# Editing a minibinder against a sulfatase N-terminal domain-containing protein

The target is a sulfatase N-terminal domain-containing protein.

Target sequence, possibly a single domain: MGLSAGLGHNGGPELAGLSWRGHCWRTARARLLPNLPLEVVRLRVRRAAELGLDYKTYAGIRASTGHDLVAFLFSSNALRILRQGQALPADRAVKLGAIQSTRLIGLAVPPLAAQTLAEAAPILAQTHSAPPLLGSFNQARDQLRAVLGKTPSDTVLLIGDHGLEAEWCAAGRLAGYLPAARYFGA

Starting binder: MDAFYRDLYRRIDEAAKSPEVRRNARRLDLLLEYLRENREDGRDDPRFRRLYDSAARVYERYVREVAAQ

Here is the predicted structure of the unmutated complex.
Amino acid sequence: MGLSAGLGHNGGPELAGLSWRGHCWRTARARLLPNLPLEVVRLRVRRAAELGLDYKTYAGIRASTGHDLVAFLFSSNALRILRQGQALPADRAVKLGAIQSTRLIGLAVPPLAAQTLAEAAPILAQTHSAPPLLGSFNQARDQLRAVLGKTPSDTVLLIGDHGLEAEWCAAGRLAGYLPAARYFGA
Amino acid sequence: MDAFYRDLYRRIDEAAKSPEVRRNARRLDLLLEYLRENREDGRDDPRFRRLYDSAARVYERYVREVAAQ
Repeated sequence: MGLSAGLGHNGGPELAGLSWRGHCWRTARARLLPNLPLEVVRLRVRRAAELGLDYKTYAGIRASTGHDLVAFLFSSNALRILRQGQALPADRAVKLGAIQSTRLIGLAVPPLAAQTLAEAAPILAQTHSAPPLLGSFNQARDQLRAVLGKTPSDTVLLIGDHGLEAEWCAAGRLAGYLPAARYFGA
Repeated sequence: MDAFYRDLYRRIDEAAKSPEVRRNARRLDLLLEYLRENREDGRDDPRFRRLYDSAARVYERYVREVAAQ
């Protein structure tokens, strides 16, 4: 009975309908699934919308971490800013501009410099160098810890574009990973 | 060669010498996918092509080793 933060496959109300073998255990586990008060569901629907997330994605993150999100990490690849001179695409700029009450942090994937990313996407509150490509687990952990400082890592959602970036989620103990195609729309 | 290419070459070489065949094959496959996506007109650098070819040779060796097993 695993909930996976950052994947679009889990959601709130549909968790009660999970396909599972083991008849007596299924009945007992169904009774342990949370029934959230309607007022709490309404607040979480509103918060998901503020974050630009569908409800099922946000609810899954809340269920797995127990926490709201306070920050996003966006890789420069997820923002389609691969080199100097590129601008944040209009559709992505609109979505980022609609996000409320959350820090937007950029990770500049080398050879892109953090300053270049900041100039291309001034909506980002901070920019930092991303962990190195093919870097070790410890290198990614240490870099992400430096980026986040005192921010609890399980309150941070990573939006990335390829599988090497998805590795950062485990290394940084982040709330989840969501592909840019899912977040911004393919 | 600037620091980025030098560092990535070193990491590819380290992967080539590592006994973690399946893990390194997967990571190299992902790297090759990333490099292909970044071969747009403005990134057609001979250093980039040499890096790609180096990574591809190591990846192909690992694929053959897995298939031979």

All structures and binding effects described here are computed predictions, not laboratory measurements.

## Step 1: N38R/G42Y

What happens when the binder's second helix takes on two larger side chains, through N38R/G42Y?

Result: Predicted binding is stronger than for the starting design. N38 only grazes target L82, whereas R38 hydrogen-bonds to target N77. G42 has no lasting contact, while Y42 rests against target P111, a common pairing of aromatic ring and proline. Binder Y34 also gains a backbone hydrogen bond to target H162. Longer reach probably helps, though neither edit can be credited alone. Both carry forward into the reference, the best design so far, on which each step builds and against which it is judged.

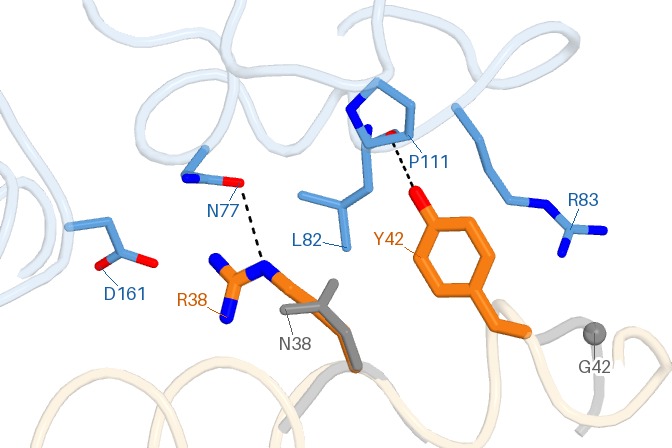
N38R/G42Y, with the old binder overlaid on the new pose, shows old side chains in gray, new ones in orange and target N77, L82, R83, P111 and D161 in blue. Here and below, any dashes link polar atoms that lie close in one sampled model; the text follows the consensus of the predictions, so the two can differ.

## Step 2: F4W/R27K

How does the binder fare with F4W/R27K, a larger ring in helix 1 and a different positive side chain in helix 2?

Result: The variant ranks lower, and the reference stays. W4 lies against target P110 and P111, as F4 does. R27, however, hydrogen-bonds to the backbone of target L134 and G135, leans on L134 and forms a salt bridge with target E167, while K27 merely brushes this region. Losing arginine's branched set of hydrogen-bond donors is a plausible cause, but the edits are not separated.

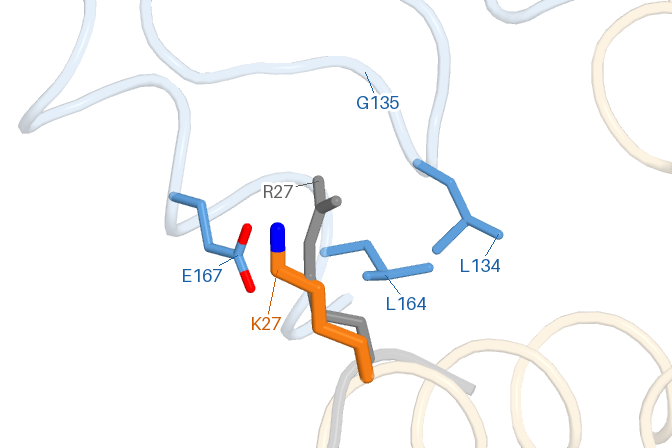
R27K is shown beside target L134, G135, L164 and E167.

## Step 3: D41L

What does D41L do by swapping a charge for a hydrophobic side chain near the end of helix 2?

Result: The predicted effect is positive, and L41 joins the reference. D41 touches target R83 without forming a salt bridge. L41 contacts both L82 and R83 on the target and adds a backbone hydrogen bond to R83. This loop appears to offer a nonpolar surface despite its arginine, whose carbon stem can suit a leucine.

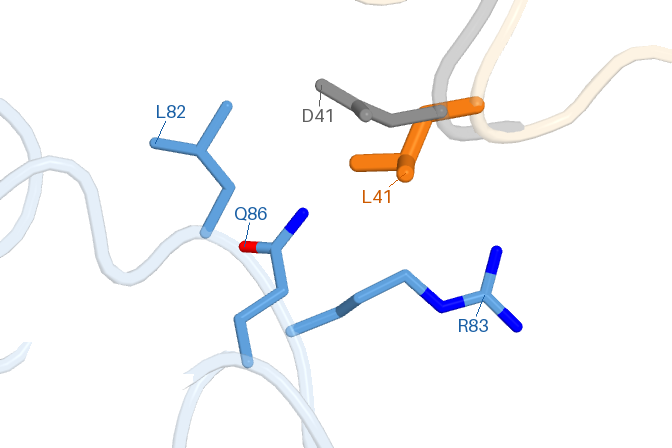
D41L appears with target L82, R83 and Q86.

## Step 4: F4T

What follows when F4T puts a small polar residue in place of a ring?

Result: F4T scores below the reference and is dropped. T4 still touches target P110 and P111, and nearby contacts rearrange: binder M1 leaves P111 while binder Y5 reaches it. Threonine probably covers the prolines less well than a broad aromatic face does.

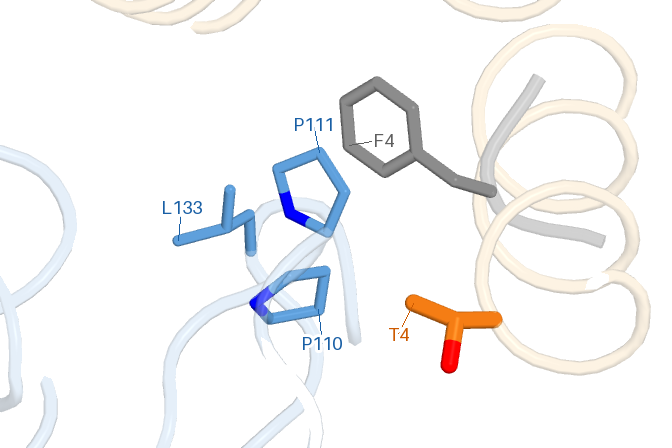
F4T is drawn near target P110, P111 and L133.

## Step 5: F4W/R27K

How does F4W/R27K compare now that the binder carries L41?

Result: The ranking is essentially unchanged, so the reference remains. W4 retains the proline contacts of F4. K27 keeps a hydrogen bond to the backbone of target G135, but lacks arginine's interactions with target L134 and E167. That surviving bond may help explain the difference from step 2.

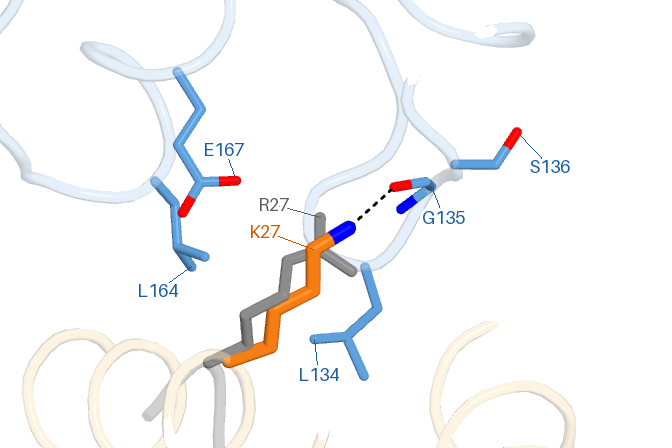
R27K is shown among target L134, G135, S136, L164 and E167.

## Step 6: Y34G/R38V

What is the effect of shrinking two helix 2 residues with Y34G/R38V?

Result: Predicted binding is far weaker, and neither edit is kept. In the reference, Y34 sits against target V109, L133 and H162, and R38 hydrogen-bonds to target N77. The variant cannot be placed reliably on the target, so its contacts are unknown. Losing those side chains could be enough, and glycine may also loosen the helix.

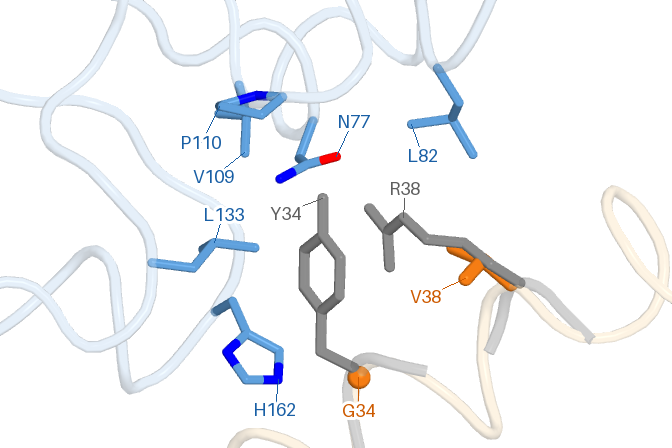
Y34G/R38V is overlaid on the reference pose, with target N77, L82, V109, P110, L133 and H162.

## Step 7: Y42L

Does it matter if Y42L trades an aromatic side chain for an aliphatic one?

Result: The edit is expected to reduce affinity, so Y42 stays. Tyrosine reaches target P111, but leucine finds no consistent partner. Hydrophobic character alone seems insufficient without the ring's reach or shape.

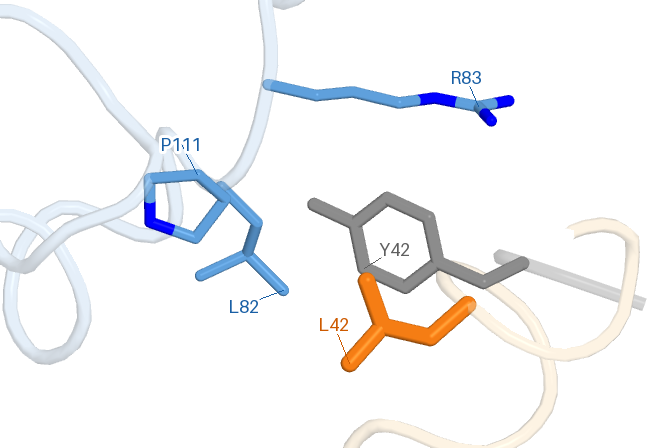
Y42L appears alongside target L82, R83 and P111.

## Step 8: R11M

What happens when R11M removes a charge from helix 1 while keeping a long side chain?

Result: The design ranks lower, and R11 is retained. Both side chains lie along target P132, L134 and G135, but only arginine hydrogen-bonds to target Q139. With those packing partners preserved, the polar tip is the likely difference.

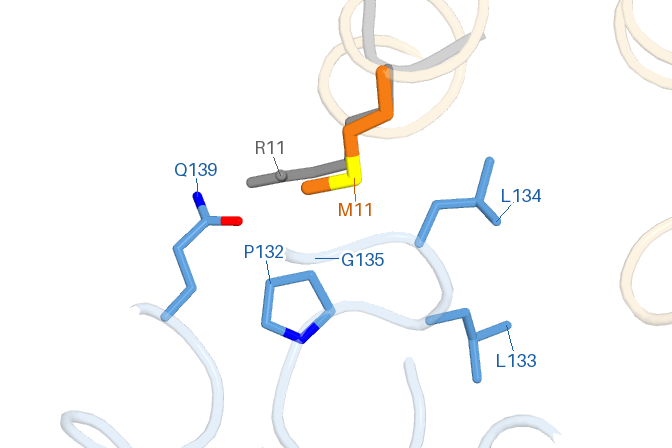
R11M is shown with target P132, L133, L134, G135 and Q139.

## Step 9: L31I

How does the interface respond to L31I, a change of branching in the middle of helix 2?

Result: The predicted effect is negative, and the edit is set aside. I31 keeps leucine's contacts with target L134 and L164 and adds target L133. Among other shifts, binder Y34 and Y42 gain hydrogen bonds, but binder R27 loses its bond to the L134 backbone and binder R11 leaves target P132. Branching closer to the helix backbone may disturb how these neighbors fit.

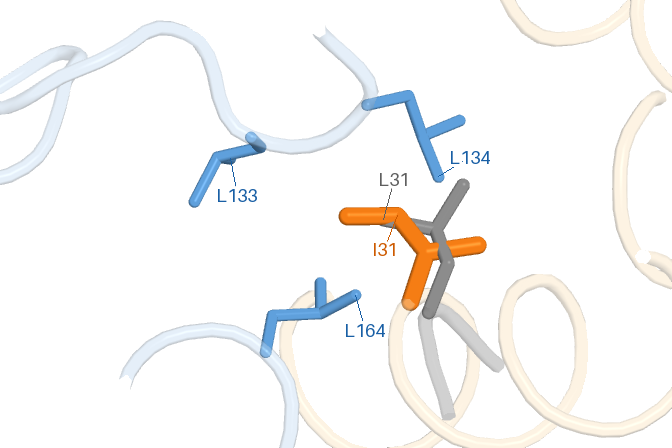
L31I is drawn beside target L133, L134 and L164.

## Step 10: L31F

What about an aromatic ring at the same position, with L31F?

Result: L31F scores above the reference and is carried forward. F31 touches the same target residues as leucine, L134 and L164, and binder R27 now also lies against target E167. The larger, flatter side chain plausibly fills the space by the target's leucines more completely.

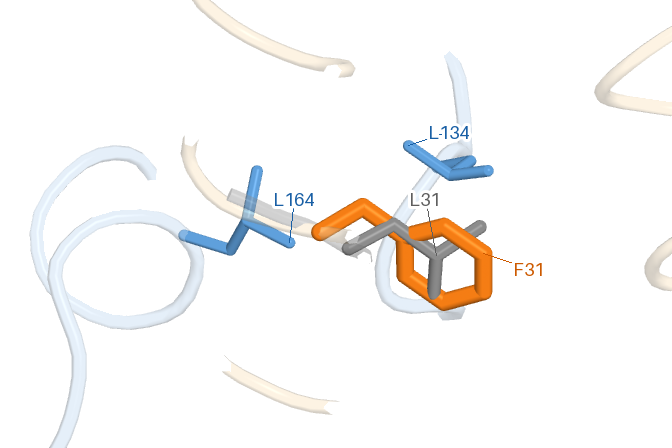
L31F appears with target L134 and L164.

## Step 11: F31Y

What changes when F31Y adds a hydroxyl to that ring?

Result: The variant ranks far lower, so F31 stays. Y31 still meets target L134 and L164 and also touches target L133. However, binder R26 loses its salt bridge to target E167, and binder R27 loses its hydrogen bond to the L134 backbone. The hydroxyl shows no hydrogen-bond partner on the target, and placing it among leucines is probably costly.

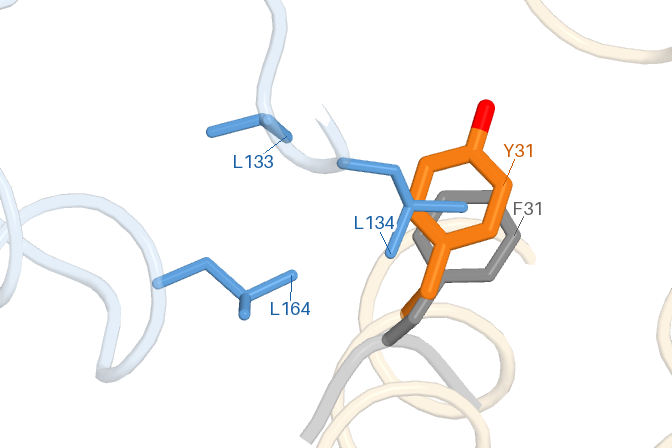
F31Y is shown near target L133, L134 and L164.

## Step 12: F4W/Y62L

How does F4W/Y62L fare, pairing tryptophan in helix 1 with leucine in helix 3?

Result: The pair is expected to enhance affinity, and both edits enter the reference. W4 keeps the contacts with target P110 and P111 and adds a hydrogen bond to the P110 backbone, which phenylalanine's ring cannot donate. Neither Y62 nor L62 consistently touches the target. The new bond is an attractive explanation, but an effect of L62 on the binder's own fold cannot be excluded.

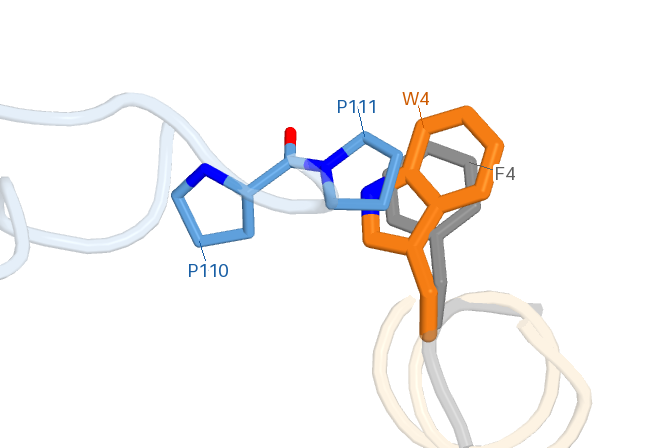
F4W is drawn with target P110 and P111.

## Step 13: F31Y

What does F31Y do with W4 and L62 in place?

Result: Predicted binding is again far weaker, and F31 is retained. Y31 adds target L133 to the L134 and L164 contacts, and this time the binder shifts on the target. Binder W4 loses its hydrogen bond to target P110, and binder R11 leaves target P132. A similar outcome in two backgrounds strengthens the inference that this patch disfavors the hydroxyl.

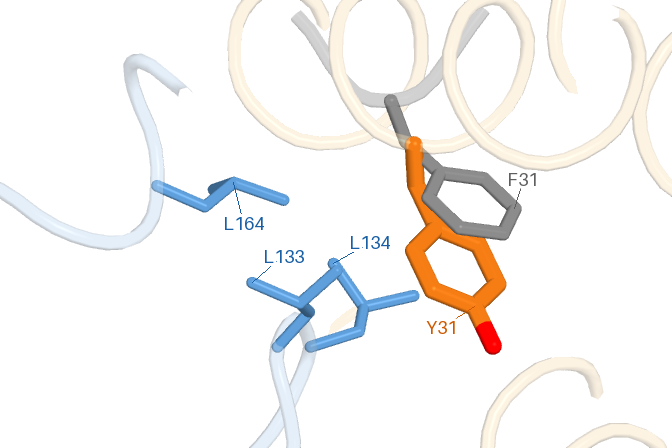
F31Y appears beside target L133, L134 and L164.

## Step 14: R27V

What happens when R27V makes position 27 short and nonpolar?

Result: The predicted effect is strongly negative, so R27 stays. In the reference, it hydrogen-bonds to the backbone of target L133, L134 and G135, rests on target L134 and L164, and pairs with target E167. V27 maintains none of this, presumably because it lacks the reach, the donors and the charge.

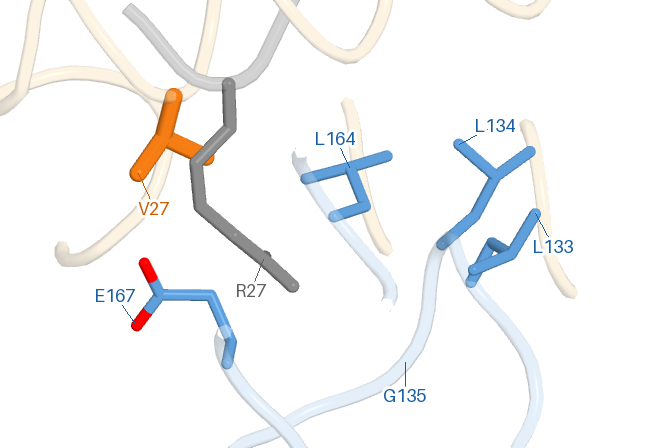
R27V is shown with target L133, L134, G135, L164 and E167.

## Step 15: Y34A

How does the design respond when Y34A trims this ring to a methyl group?

Result: Y34A scores far below the reference and is discarded. Y34 hydrogen-bonds to target N77 and nestles against N77, L133 and H162, while A34 reaches only H162. Binder F31 and L35 pick up contacts with target L133, apparently without compensating. Since alanine suits helices, the loss likely reflects the missing tyrosine side chain rather than a weakened helix.

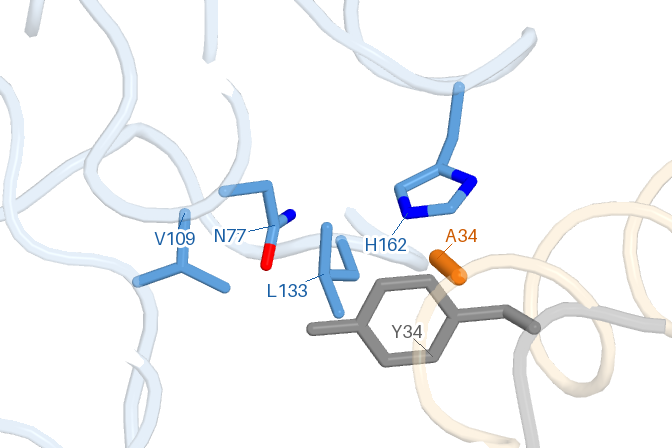
Y34A is drawn among target N77, V109, L133 and H162.

## Step 16: L30A/L41Y

What comes of shrinking one leucine and enlarging another, with L30A/L41Y?

Result: The combination ranks lower, and both leucines stay. A30 keeps the backbone hydrogen bond to target H162 and the contact with target L164, but loses target G163. Y41 preserves leucine's interactions with target L82 and R83 and adds a hydrogen bond to target Q86, while binder Y34 loses its bond to target N77. Thinner packing at position 30 may be responsible, though either edit could contribute.

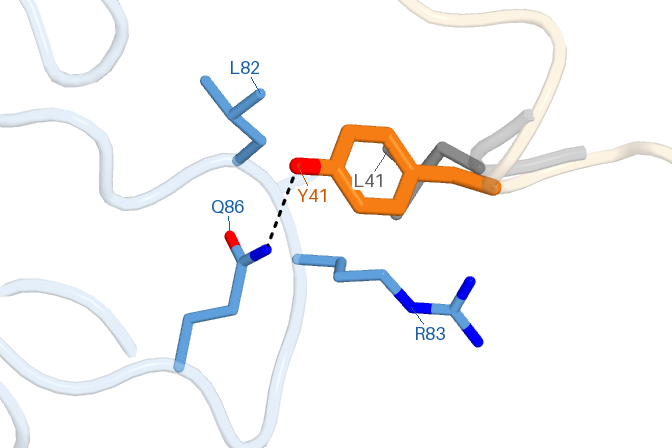
L41Y appears near target L82, R83 and Q86.

## Step 17: R27W

What is the effect of a large aromatic side chain at position 27, through R27W?

Result: The edit is expected to reduce affinity sharply and is not kept. W27 lies against target L134 and L164, as arginine does, but the hydrogen bonds to the target backbone and the salt bridge with target E167 disappear. Together with R27V, this suggests that nonpolar bulk cannot replace arginine's polar interactions here.

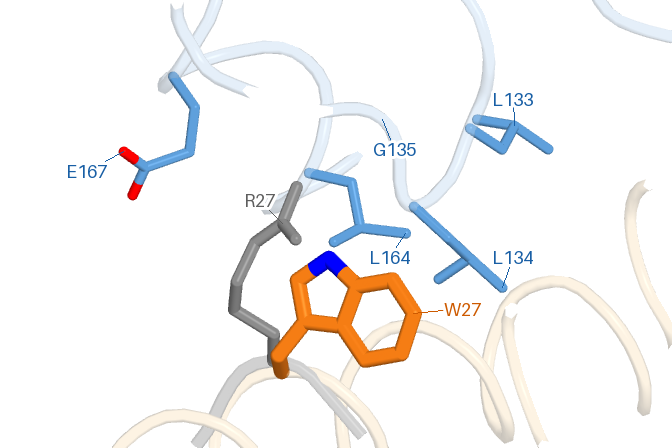
R27W is shown beside target L133, L134, G135, L164 and E167.

## The final design: F4W/L31F/N38R/D41L/G42Y/Y62L

The best design in the series is the one from step 12. It ranks far higher than the start, and its interface is predicted with confidence.

Final binder: MDAWYRDLYRRIDEAAKSPEVRRNARRLDLFLEYLRERRELYRDDPRFRRLYDSAARVYERLVREVAAQ

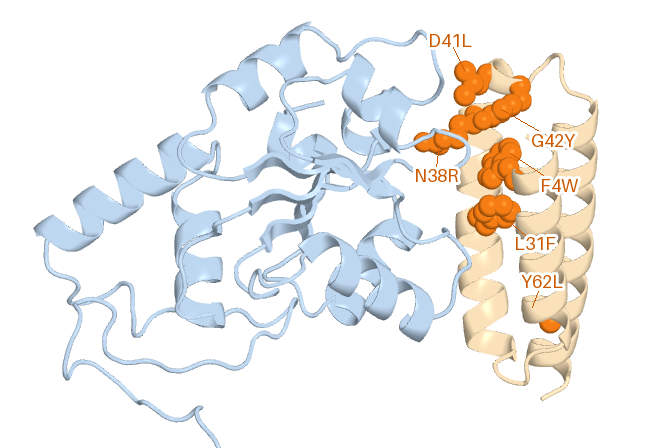
The whole final complex shows the target in pale blue and the binder in pale orange, with side chains that differ from the start as orange spheres.

## What this target wants from a binder

The predictions favor an interface centered on binder positions 27, 31 and 34 in helix 2. Position 27 does best with arginine, which links the backbone of the target's L133 to G135 loop with target E167. Position 31 favors phenylalanine against target L134 and L164, and position 34 favors tyrosine spanning target N77, L133 and H162.

Around this center, the predictions favor an aromatic residue at binder position 4 over target P110 and P111, arginine at 11 to reach target Q139, and leucine at 41 against target L82 and R83. Tyrosine is preferred to leucine at binder position 42, although it has no steady contact in the final complex. Binder W4, L30 and R38 all contact the target in the best design, but their evidence comes only from paired edits.

The edits to avoid most, by these predictions, are a hydrophobic replacement at binder position 27, a ring hydroxyl at 31 and a small side chain at 34. Threonine at 4, methionine at 11 and isoleucine at 31 are also disfavored. Each still touches the target residues its predecessor packed against, so keeping the same neighbors is not enough to preserve predicted binding.